Designing a minibinder against a Bacteriovoracales HIT domain-containing protein

A partly helical surface that mixes charged, polar and small nonpolar residues poses a chemical problem: a binder must cover the nonpolar patches while replacing the water it strips from polar groups. Here that surface belongs to a HIT domain-containing protein from Bacteriovoracales, and its partner is a 92-residue minibinder. All structures and effects on binding are computed estimates, untested by experiment.

Target sequence: MFKLHEVFKKDLIEITDMKLSKLMLLPDQENPWAVLVPKREEIREIHELSWDDQVTLLEEINEVSRFLSDNYHPKKLNIGALGNMVSQLHVHIICRYENDRSWPGAIWGTKATKETHNISDLESTFRAHFEASRLSK

Starting binder sequence: MKRLIWNIGVKKEEAEEVKKKIEKYLKEELKIKNFRVFQLKKSSAEYFNLPKDEAVLAVDVKSEGEKIEKFNKFLEKLEKKYGIEYTKKEIK

Predicted structure:
């Protein structure tokens, strides 16, 4: 049975379930920051997923990337799976800016230095796109 | 207390007018304090497979069930007047 790591439950906002992953929002006031957690037991690395799951994960990364780019206009996206602290596989997708807290260095392990984004606004926007959907009546 | 999000497909040229009508109804008629009304970006319209001349308005409301139902009926009137389409989703 898949269990979401307790650190994720504590520190992240759960937005919705995508086809494979739970989509989470890291509540960072400076850098819009999504986290995808594949809903598979005992998976620590991407290559441990089945081929079909790896394809699904990439599709999810791409959809989140398009959403973030269009909404928040990052100079770059940083995409990574680290896992040194929490080994449950999770993929970060992070909007980066030339004036952000650690540009051009890595952002992991740093703290926000600005309040450029309201967390409630980020949450509403994520949920409207990913959790709620437009359907014909 | 419930929380719902509606995504509303609307013609781009009518989007601001419809947004203002929704905000006015929520604030002034229903006296709801906890709401957000905003236009989603083009990537959302693509994600929802909307026509290119349409935009998406998102409405995020926390309120009592009675007021939520009144808002649903208001949206039915807007649907007839503007030809809008929408979905709704209750947030856990």
């Amino acid at each position: 049975m898949f269990k979401l790591h307790e650190v994720f439950k504590k520190d992240l906002i759960e937005i919705t379930d995508m086809k494979l992953s739970k989509l989470m929002l890291l509540p960072d006031q400076e850098n819009p920051w999504a986290v995808l957690v594949p809903k598979r037991e005992e998976i620590r690395e991407i290559h441990e997923l089945s081929w079909d799951d790896q394809v699904t994960l990439l599709e999810e990364i791409n959809e989140v990337s398009r959403f973030l780019s269009d909404n928040y206009h990052p100079k770059k996206l940083n995409i990574g799976a680290l896992g040194n602290m929490v080994s449950q596989l999770h993929v970060h997708i992070i909007c980066r800016y030339e004036n952000d807290r650690s540009w051009p260095g890595a952002i992991w392990g740093t703290k926000a230095t600005k309040e450029t984004h309201n967390i409630s606004d980020l949450e509403s926007t994520f949920r409207a796109h990913f959790e709620a959907s437009r359907l014909s009546k | 207390m419930k929380r719902l999000i509606w995504n509303i497909g609307v013609k781009k040229e009518e989007a601001e007018e419809v947004k203002k009508k929704i905000e006015k109804y929520l604030k002034e008629e229903l006296k709801i304090k906890n709401f957000r009304v905003f236009q989603l970006k083009k990537s959302s319209a693509e994600y929802f497979n909307l026509p290119k001349d349409e935009a998406v308005l998102a409405v995020d409301v926390k309120s009592e069930g009675e007021k939520i139902e009144k808002f649903n009926k208001f949206l039915e009137k807007l649907e007839k007047k503007y030809g809008i389409e929408y979905t709704k989703k209750e947030i856990k």

Each mutant carries substitutions in the binder and is compared with the parent sequence, meaning the best design up to that point.

What Arg3→Met with Arg36→Lys does is sharply reduce predicted binding. In the parent, these arginines on strands 1 and 2 form salt bridges with target Glu123 and Asp121, respectively. Methionine gives up the charge and lysine shortens the reach, but the mutant cannot be placed reliably on the target, so its contacts are unknown.

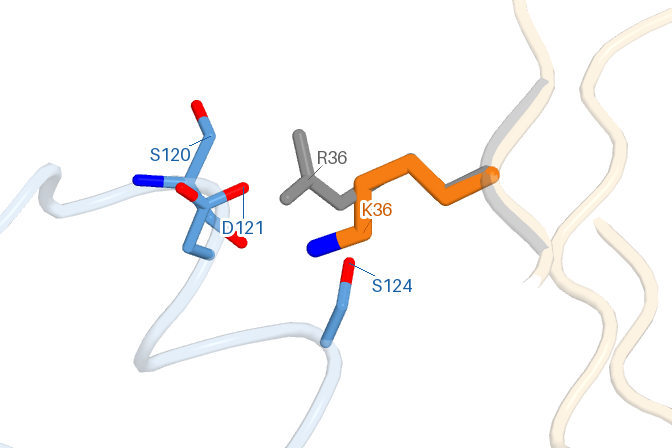
Arg36→Lys laid onto the parent's pose, with the old side chain gray, the new one orange and target Ser120, Asp121 and Ser124 blue. Throughout, dashed lines are the polar contacts of just the one model drawn; the text follows the consensus of the predictions, so the two can differ.

With Phe48→Glu and Glu85→Asp, the modeled association seems to deteriorate. Phe48 in binder helix 2 rests against target His129 and Arg134, whereas glutamate finds no lasting partner, and neighboring binder residues lose hydrogen bonds. Position 85, on strand 4, only grazes the target to begin with, so the lost aromatic packing is the likelier cause.

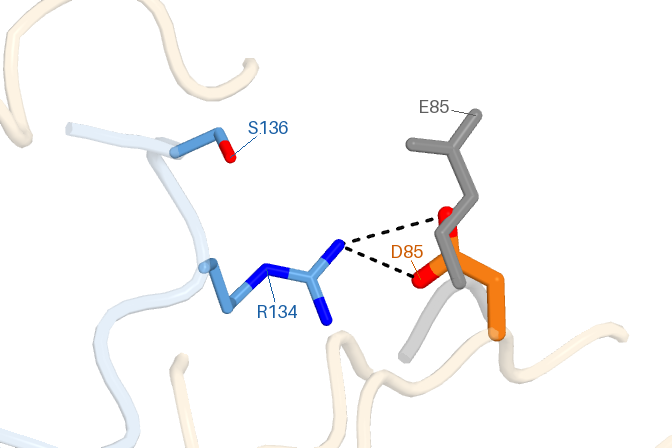
Glu85→Asp, with target Arg134 and Ser136.

In silico, the affinity of the Tyr47→His, Thr87→Glu mutant declines relative to the parent. In helix 2, the smaller histidine keeps contact with target His129 but no longer reaches Glu63. On strand 4, glutamate lies against target Arg134 but gives up threonine's hydrogen bond to the Ser133 backbone. Either loss could matter.

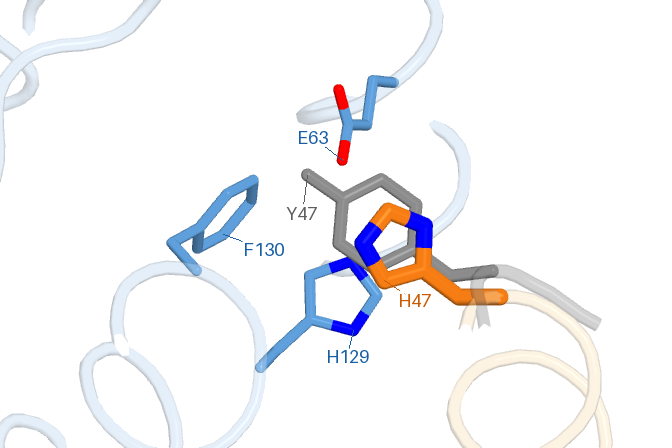
Tyr47→His, with target Glu63, His129 and Phe130.

Where Lys41→Leu and Glu79→Gln are made, predicted affinity slips. Leucine, in the loop before helix 2, touches target Asp70 and Asn71 as lysine does, but binder Ser43 loses its backbone hydrogen bond to Asp70. Position 79 in helix 3 makes no stable target contact, which suggests a disturbed loop is responsible.

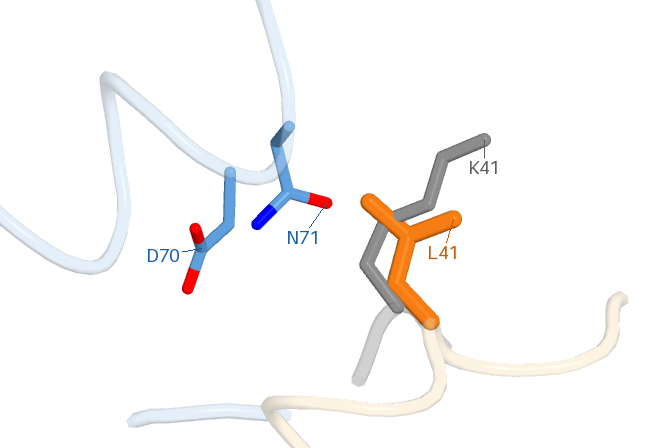
Lys41→Leu, with target Asp70 and Asn71.

Computed binding after Lys41→Asn and Glu54→Ala is far worse than that of the parent. No dependable complex emerges to show what replaces lysine's contact with target Asp70 and Asn71. Binder Glu54, on strand 3, has no regular partner on the target, and the contacts do not explain so large a drop.

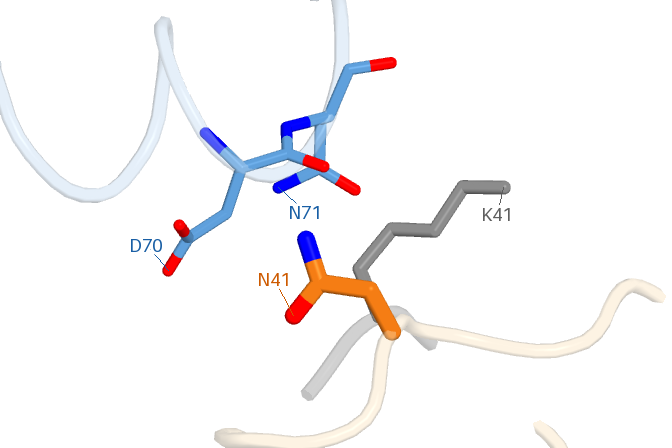
Lys41→Asn, with target Asp70 and Asn71.

It seems that Asn7→Gln and Phe48→Tyr, placed in the parent sequence, are unfavorable to predicted binding. Glutamine on strand 1 preserves the hydrogen bond to the backbone of target Ala128. Tyrosine trades packing against target His129 and Arg134 for a hydrogen bond to the His129 backbone, which may not repay the cost of taking its hydroxyl out of water.

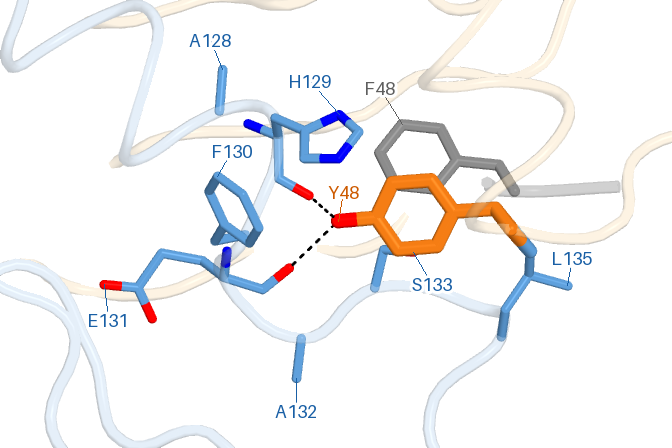
Phe48→Tyr, with target residues including Ala128, His129 and Leu135.

What Tyr86→Phe with Lys88→Ala does is boost predicted binding. Both lie on strand 4, where either ring at 86 merely brushes target Leu135. Lys88 has no persistent target contact, but Ala88 forms a backbone hydrogen bond with target Ser133, and binder Tyr47 gains a hydrogen bond to target Arg134. The strand may settle closer, though neither substitution can be credited alone. Both are carried forward into the parent sequence.

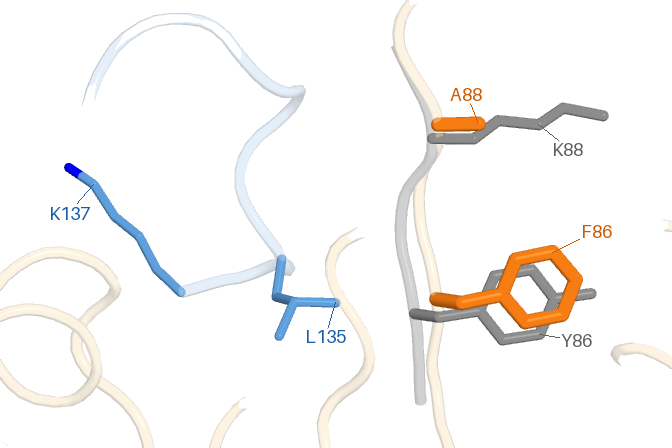
Lys88→Ala and Tyr86→Phe, with target Leu135 and Lys137.

With Tyr47→Arg and Thr87→Leu, the modeled association seems to deteriorate severely, leaving no trustworthy bound arrangement. In the parent, Tyr47 lies against target Glu63, His129 and Arg134, and Thr87 bonds to the backbone of target Ser133. Leucine lacks the hydroxyl for that bond, and arginine might be repelled by Arg134.

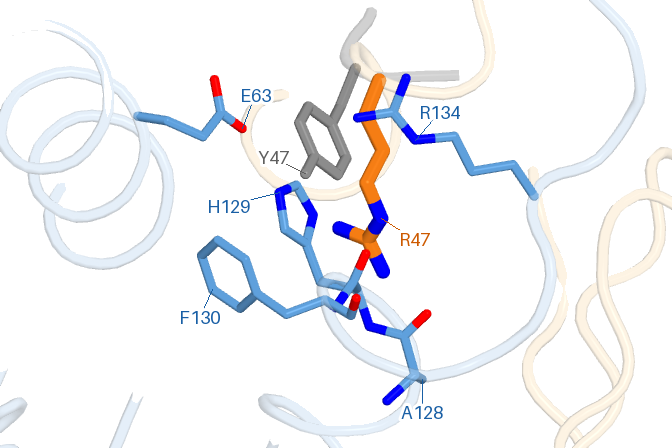
Tyr47→Arg laid onto the parent's pose, with target residues including Glu63, His129 and Arg134.

In silico, the affinity of the Arg36→Lys, Tyr47→Lys mutant declines steeply. Lys36 retains the salt bridge to target Asp121. Lys47 gives up tyrosine's bond to target Arg134 for a salt bridge with Glu63 and a hydrogen bond to the His129 backbone. The cost may lie on binder strand 1, where Ile5 loses packing against target Ala128 and Ala132, and Asn7 loses its bond to Ala128.

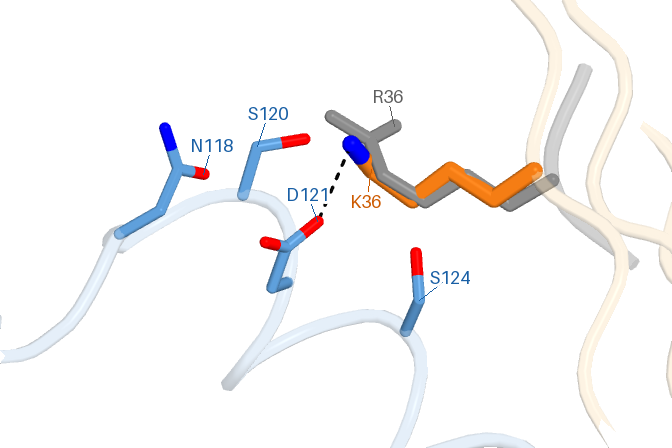
Arg36→Lys, with target Asn118, Ser120, Asp121 and Ser124.

Where Leu40→Phe and Glu85→Lys are made, predicted affinity falls a long way. The larger loop residue reaches target His129 as well as Ala128, but binder Lys41 parts from target Asn71 and binder Lys42 loses its backbone bond to Asp70, suggesting crowding. Lys85 also only skims target Leu135, which Glu85 packs against in this parent.

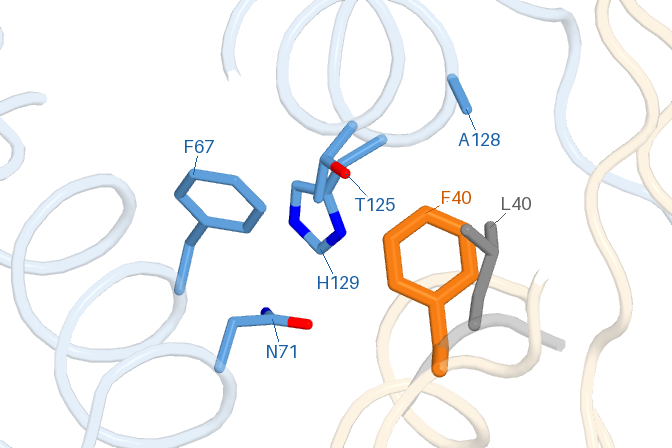
Leu40→Phe, with target residues including Asn71, Ala128 and His129.

Computed binding after Thr87→Asp and Glu90→Tyr is worse than that of the parent. Aspartate still touches target Ser133 but loses the hydrogen bond to its backbone and the packing against Leu135, plausibly because it has neither threonine's hydroxyl nor its methyl. Position 90, further along strand 4, hardly meets target Glu131 in either form.

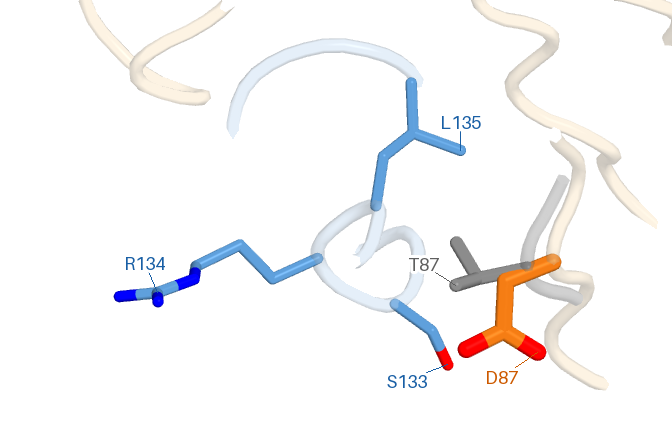
Thr87→Asp, with target Ser133, Arg134 and Leu135.

It seems that Thr87→Ser and Ala88→Ser are roughly inconsequential for predicted binding. Both positions keep their hydrogen bonds to target Ser133, although threonine's packing is gone. This suggests that the hydroxyl at 87 matters more than the methyl. The parent sequence is retained.

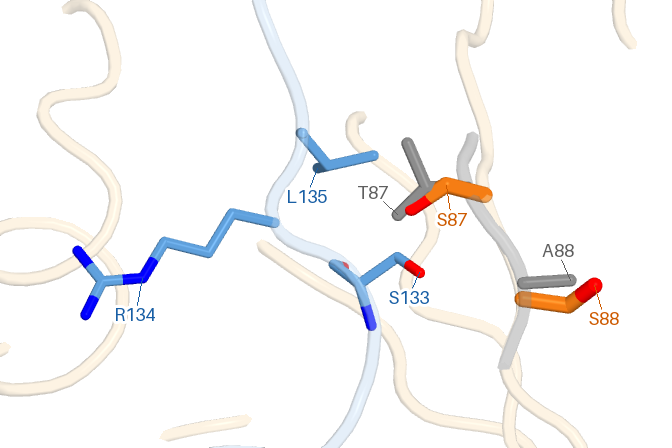
Thr87→Ser and Ala88→Ser, with target Ser133, Arg134 and Leu135.

With Lys41→Met and Lys89→Arg, the modeled association seems to weaken greatly. Methionine keeps the loop's contact with target Asp70 and Asn71, while position 89 on strand 4 leaves target Ala132 for a salt bridge with Glu131. Binder Ile5, Tyr47 and Phe48 lose interactions with target Ala132, Arg134 and His129, respectively, and the new charge pair apparently cannot compensate.

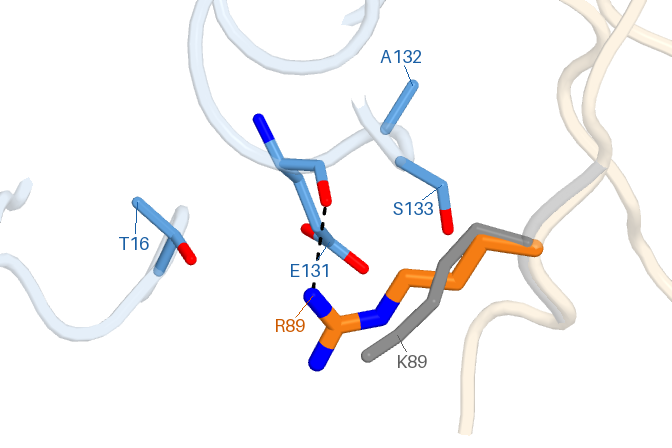
Lys89→Arg, with target residues including Glu131, Ala132 and Ser133.

In silico, the affinity of the Lys41→Gly, Tyr47→Lys mutant improves over the parent. Glycine replaces side-chain packing with a backbone hydrogen bond to target Asn71, although binder Lys42 loses its bond to Asp70. Lys47 again pairs with target Glu63 and bonds to the His129 backbone, this time with the strand 1 contacts intact. Since Lys47 fares poorly alongside Lys36, its value probably depends on context, and a flexible glycine may help helix 2 settle. Both substitutions are carried forward.

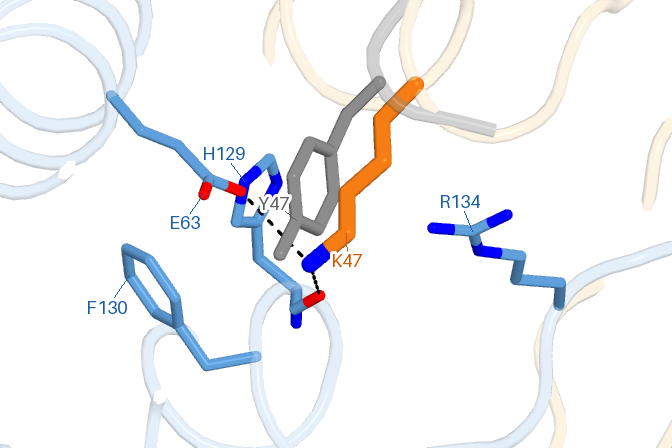
Tyr47→Lys, with target Glu63, His129, Phe130 and Arg134.

Where Gly41→Pro and Ala88→Asp are made, predicted affinity plunges, and no credible complex is found. Both parent residues bond through their backbones, to target Asn71 and Ser133, respectively. Proline restricts the backbone and lacks an amide hydrogen, while aspartate brings a charge beside a close contact, so either could be disruptive.

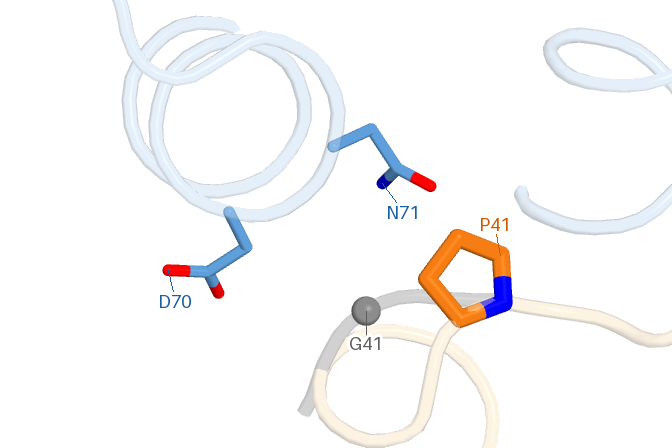
Gly41→Pro, with target Asp70 and Asn71.

Computed binding after Ser43→Asn and Asp60→Asn is far worse than that of the parent. Ser43 in helix 2 holds target Asp70 through both side chain and backbone, and Asp60 on strand 3 bonds to target Ser124. Asparagine may be too bulky at the former and a weaker acceptor at the latter, but the mutant's placement is too uncertain to tell.

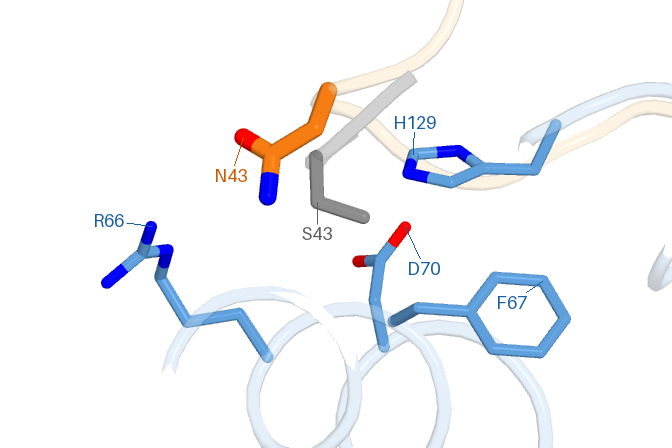
Ser43→Asn, with target Arg66, Phe67, Asp70 and His129.

The best design overall carries Lys41→Gly, Tyr47→Lys, Tyr86→Phe and Lys88→Ala. It is predicted to bind far better than the starting sequence, with a confidently modeled interface.

Final binder sequence: MKRLIWNIGVKKEEAEEVKKKIEKYLKEELKIKNFRVFQLGKSSAEKFNLPKDEAVLAVDVKSEGEKIEKFNKFLEKLEKKYGIEFTAKEIK

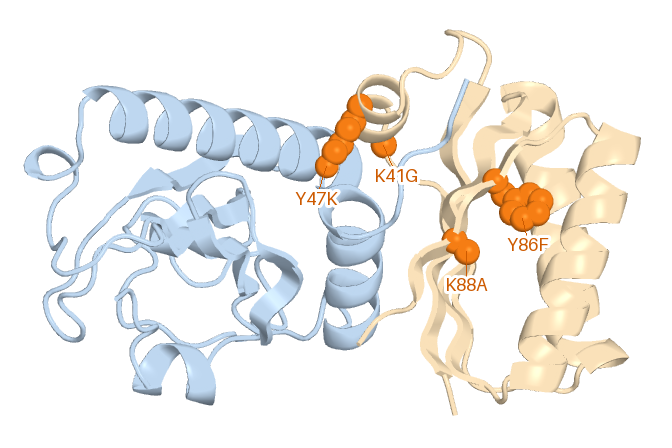
The final complex, with the target pale blue, the binder pale orange and the side chains that differ from the start as orange spheres.

The predictions favor a binder that covers the target helix around Ala128 with nonpolar Ile5, Phe38 and Leu40, and sets Phe48 against target Arg134 and Leu135. Polar partners surround this patch: binder Arg3, Arg36 and Lys47 pair with target Glu123, Asp121 and Glu63, while binder Asn7, Ser43, Ser44 and Asp60 hydrogen-bond to target Ala128, Asp70, His129 and Ser124. They also favor a small hydroxyl side chain at binder position 87, a small neutral one at 88, and glycine at 41 in company with Lys47.

Judging from paired substitutions, whose members cannot be blamed separately, the predictions disfavor replacing the binder's arginines at 3 and 36, adding bulk at 40 or 43, adding polarity at 48, placing acids at 87 or 88, and putting leucine, methionine, asparagine or proline at 41. A new salt bridge appears worthwhile only when the surrounding packing largely survives.